# Mutating a minibinder against a t-SNARE coiled-coil homology protein

A tyrosine stands out among the leucines and alanines lining a helical site on the target, a t-SNARE coiled-coil homology domain-containing protein. All structures here are modelled, and every effect on binding is a computational judgement of the interface, not a measurement.

Target: SMSSELQQLMQASIPCARGALKDNYNNLLKVADYCESNYGQAQDKRKALEETMGFATQSLASVAYQISNLASDILKMLDLQAAEIRQVEANVRSITQVSKKELHSGR

Starting binder: MSEKEQEAIVKLLVKLLLITANAIKEILDDPNPDGDALRAKSFKEGDEEEEDAKDDVSEDILKSFMGVFKAAIRALAYYAKAIKKANS

The 88-residue binder initially meets the target through helices 1 and 3. Every mutation is in the binder, and each mutant is built on and compared with the reference, the best design so far.

## Y78K

Is Y78K a predicted upgrade over the starting design?

Result: Yes, a large one, and it becomes the reference. On helix 3, the tyrosine has no steady partner, whereas lysine lies against target A71 and hydrogen-bonds to target S72. A flexible chain with a polar tip plausibly suits this alanine and serine patch. The binder also shifts, so the gain may not be wholly local.

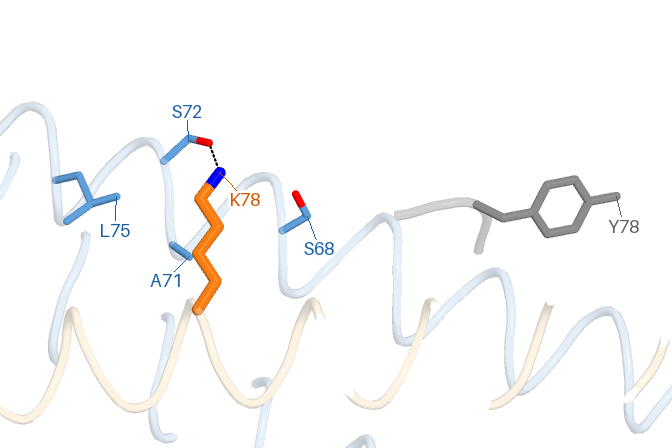
Y78K beside target S68, A71, S72 and L75, with the old side chain gray, the new one orange and the target blue. Dashes in these pictures mark polar contacts in a single prediction; the text follows the consensus of the predictions, so the two can differ.

## L13W

Is L13W likely to harm binding?

Result: Yes, it is predicted to be very harmful. Leucine on helix 1 rests on target T52, M53 and A56. Tryptophan keeps these and reaches target L60, but the binder moves, perhaps to accommodate the broad double ring.

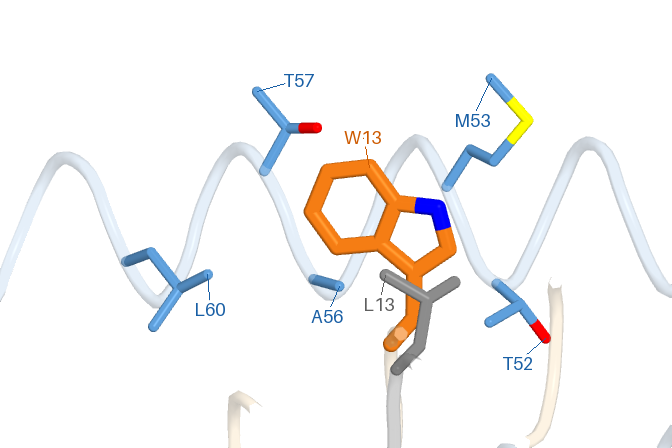
L13W with target T52, M53, A56, T57 and L60.

## I9V+N87E

Does I9V+N87E make a weaker binder?

Result: Yes, much weaker by prediction. The model cannot place this mutant reliably. In the reference, I9 on helix 1 covers target L49 and M53, while N87 on helix 3 has no lasting contact. Shortening I9 might loosen that greasy patch, but the two mutations cannot be separated.

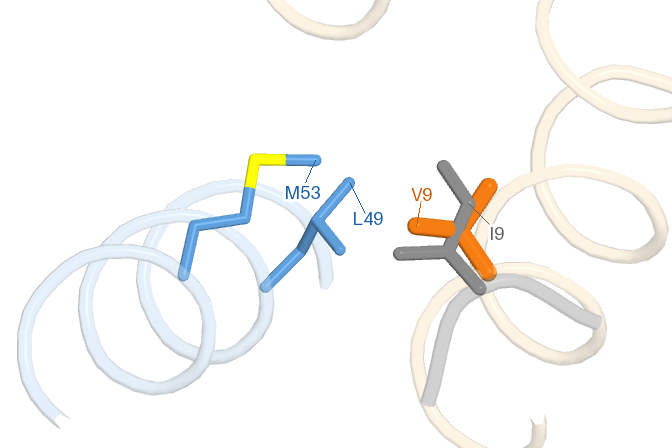
I9V with target L49 and M53.

## A75H

Keep, cut or indifferent on A75H?

Result: Cut; predicted binding worsens sharply. Alanine on helix 3 nestles against target A64, I67 and S68. Histidine finds no stable contact and the binder is displaced, suggesting too little room for a ring.

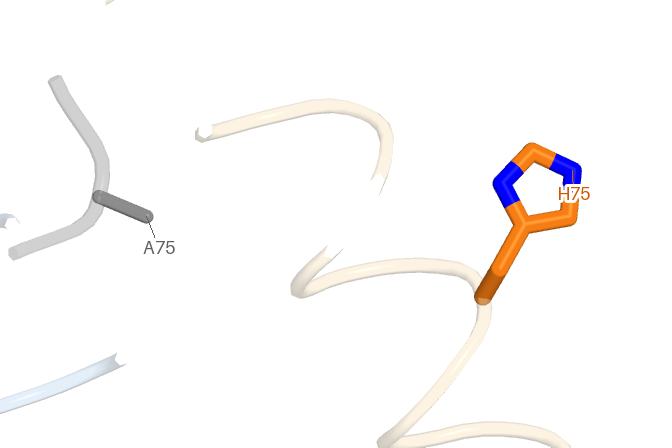
A75H, with the old binder laid onto the new pose.

## F65I

Would I regret ordering F65I?

Result: Not really; predicted binding is about the same, and the reference stands. Phenylalanine on helix 3 touches target M53, and isoleucine gives that up, so the contact appears dispensable.

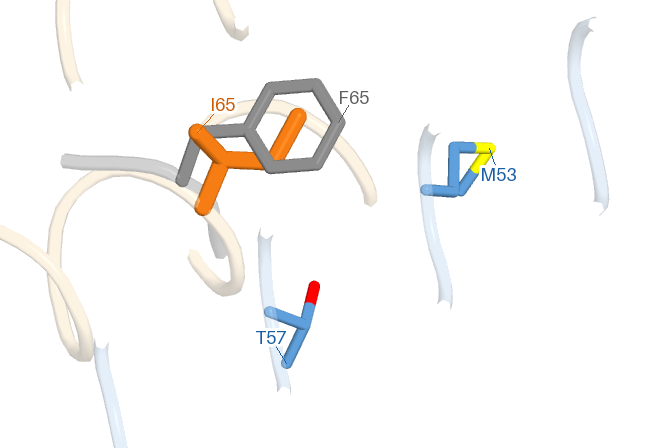
F65I with target M53 and T57.

## Y79Q

Is Y79Q an upgrade over the reference?

Result: No, it is a large predicted downgrade. Tyrosine on helix 3 spans target A17, L21, I67, A71 and I74. Glutamine holds none of them and the pose changes. This hydrophobic hollow probably needs a broad ring more than a polar amide.

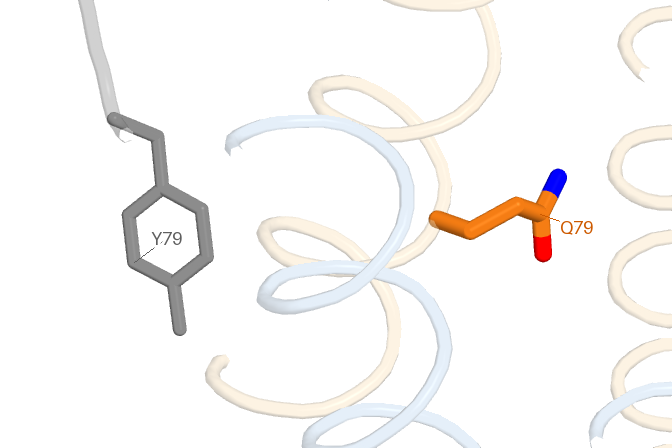
Y79Q, with the old binder superimposed on the new pose.

## A72V+A82H

Is A72V+A82H likely to hurt binding?

Result: Yes, badly, according to the prediction. On helix 3, position 72 trades target L60 for I67, and position 82 loses target I74 and L75 as the binder shifts. Both mutations enlarge an alanine at the interface, so either could cause crowding.

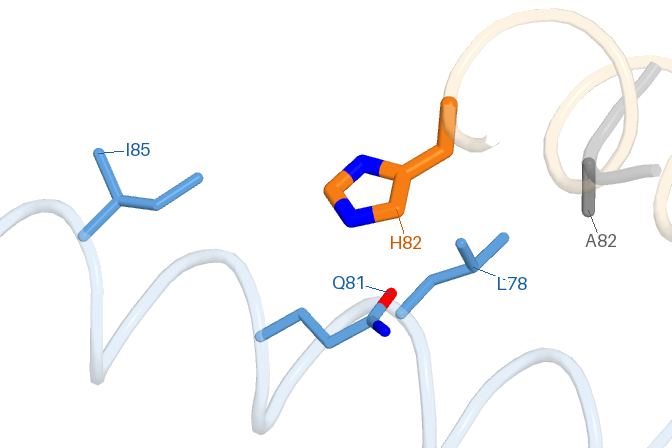
A82H near target L78, Q81 and I85, with the old binder overlaid on the new pose.

## L28F

Does L28F weaken the binder?

Result: Yes, it is predicted to be far weaker. The binder's leucine on helix 1 leans on target L21 and K22, but phenylalanine yields no trustworthy pose. Its rigid ring may fit poorly, though there are no new contacts to confirm this.

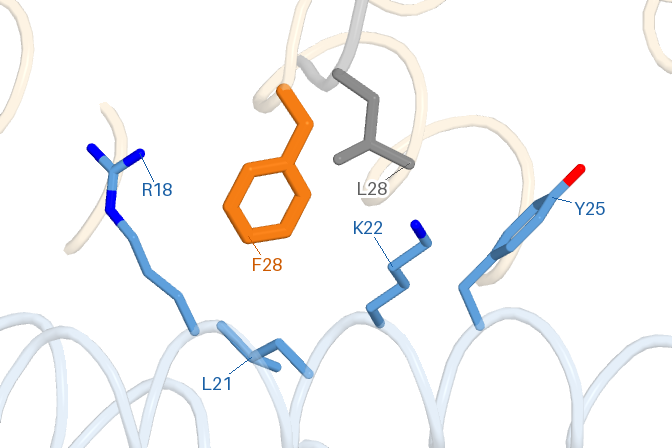
L28F with target R18, L21, K22 and Y25.

## I27L+E50A

What is the call on I27L+E50A: keep, cut or indifferent?

Result: Keep; predicted binding improves, and this becomes the reference, with Y78K retained. Position 27 on helix 1 touches target L21 before and after, and position 50 on helix 2 never steadily engages the target. Elsewhere, binder I83 gains target I14 and binder K85 forms a salt bridge with target D79. The benefit may be indirect, and neither mutation can be credited alone.

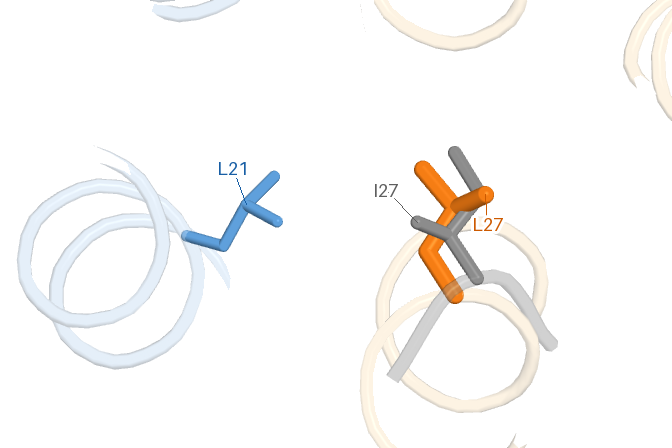
I27L beside target L21.

## A72M

Is A72M an order I would regret?

Result: Probably; predicted binding gets worse. Alanine sits against target L60 and V63, whereas methionine meets V63 and A64. Binder L17, A21 and L76 also lose contacts, suggesting that the longer chain disturbs close packing between helices.

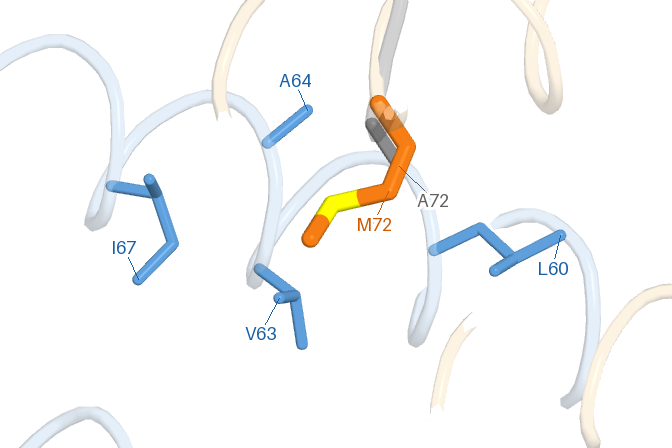
A72M with target L60, V63, A64 and I67.

## I83M+A86P

Does I83M+A86P improve on the reference?

Result: No, predicted binding falls steeply. On helix 3, position 83 leaves target I14 for L49, E50 and M53, with a backbone hydrogen bond to target R46. Position 86 loses target L78. Proline may disrupt the helix end, but methionine's relocation could also be responsible.

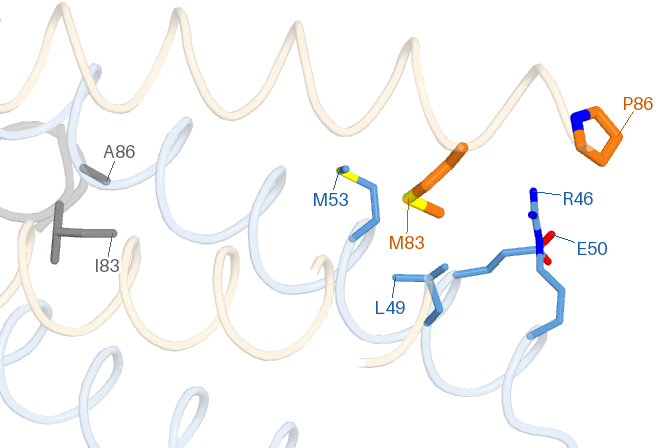
I83M+A86P near target R46, L49, E50 and M53, with the old binder laid onto the new pose.

## V10I

Is V10I likely to be harmful?

Result: No, it is predicted to be neutral, and the reference stays. Valine on helix 1 contacts target Y39 and T52. Isoleucine adds target L49, while binder L13 loses T52. The extra carbon seems merely to redistribute packing.

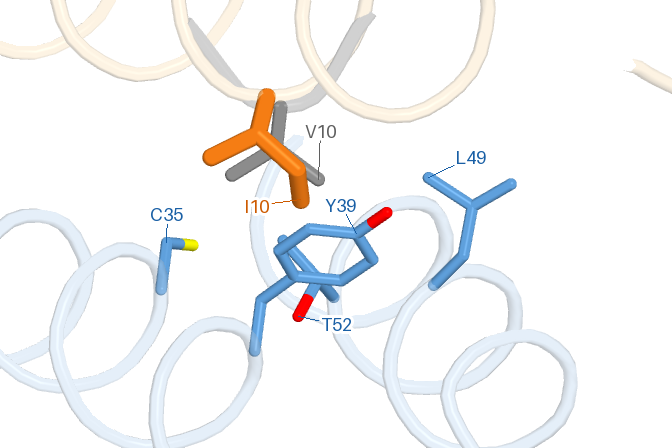
V10I with target C35, Y39, L49 and T52.

## L13Y

Does L13Y make this a weaker binder?

Result: Not weaker, just equivalent in the model, so leucine stays. Tyrosine covers the same target T52, M53 and A56. An aromatic ring is therefore tolerated, and tryptophan's trouble probably reflects its size or shape.

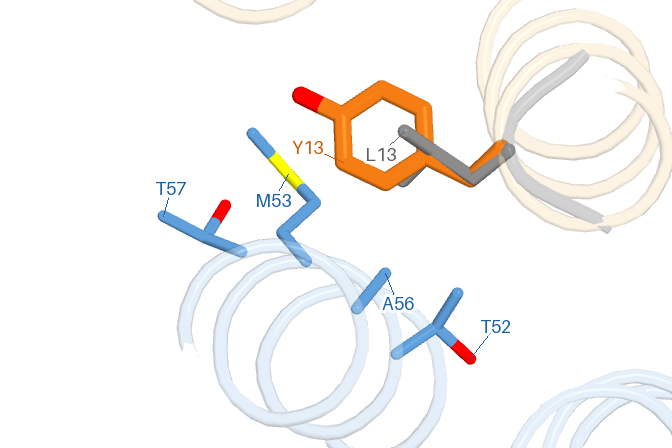
L13Y with target T52, M53, A56 and T57.

## E3Q+K25N

Keep, cut or indifferent on E3Q+K25N?

Result: Indifferent; predicted binding is flat, and neither is adopted. On helix 1, position 3 only grazes target Y39 and position 25 rests on target Y25, before and after. Neither contact appears to need a charge.

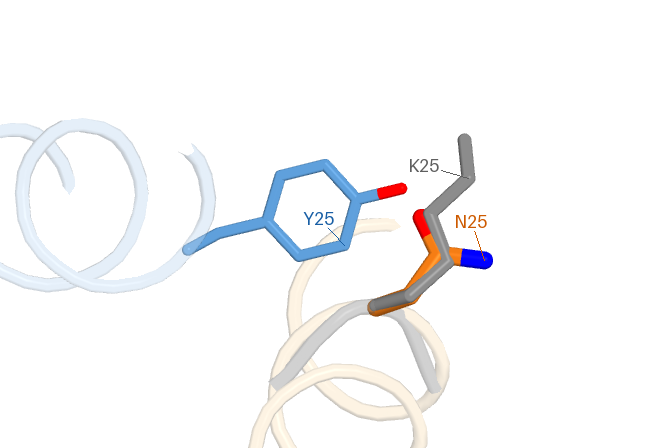
K25N beside target Y25.

## V14A+F69M

Would I regret ordering V14A+F69M?

Result: Not really; predicted binding hardly changes, and the reference holds. Alanine at 14 on helix 1 still touches target E36, and methionine at 69 on helix 3 skims target L60 as phenylalanine does. Both positions seem peripheral.

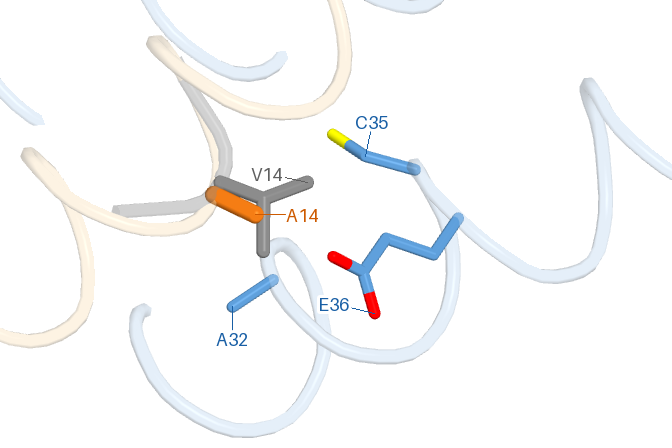
V14A with target A32, C35 and E36.

## A75L

Is A75L an upgrade over the reference?

Result: No, it is a predicted downgrade. Leucine keeps target A64 and S68 but loses I67, and nearby binder A72 parts from target L60 and V63. Together with histidine, this suggests that bulk at 75 pushes the helices apart.

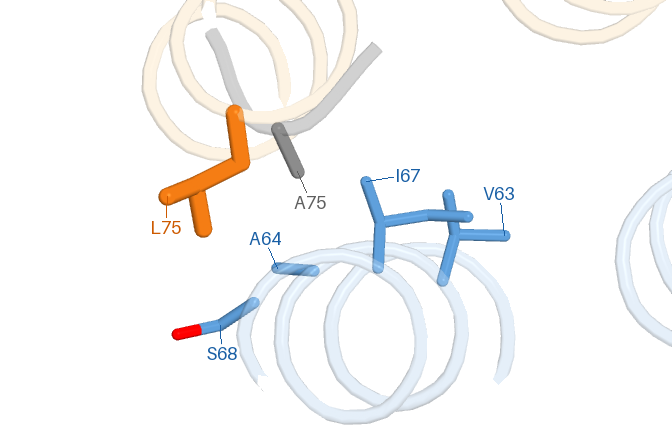
A75L with target V63, A64, I67 and S68.

## What this target wants

The best design is Y78K+I27L+E50A, with a confidently modelled interface and far better predicted binding than the start.

Final binder: MSEKEQEAIVKLLVKLLLITANAIKELLDDPNPDGDALRAKSFKEGDEEAEDAKDDVSEDILKSFMGVFKAAIRALAKYAKAIKKANS

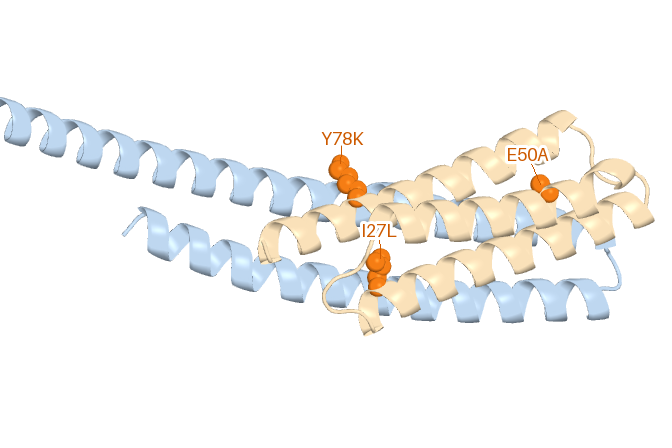
The final complex, with the target pale blue, the binder pale orange and the changed side chains as orange spheres.

The predictions favor two closely packed, largely hydrophobic helices. On binder helix 1, I9, V10, L13, L17, A21, I24 and L28 line the target, although L17, A21 and I24 are untested. Leucine or tyrosine suits position 13, and leucine suits 28.

On binder helix 3, they favor alanine at 72 and 75, where the target's L60 to S68 stretch comes close, and tyrosine at 79 to fill the hollow by target L21 and I67. Lysine at 78 supplies hydrogen bonds to target S68 and S72 in the final model. Binder positions 3, 10, 14, 25, 65 and 69 tolerate the substitutions tried.

The predictions argue against bulk at binder positions 72 and 75, tryptophan at 13, phenylalanine at 28 and glutamine at 79. They also disfavor I9V+N87E, A72V+A82H and I83M+A86P, though only as pairs.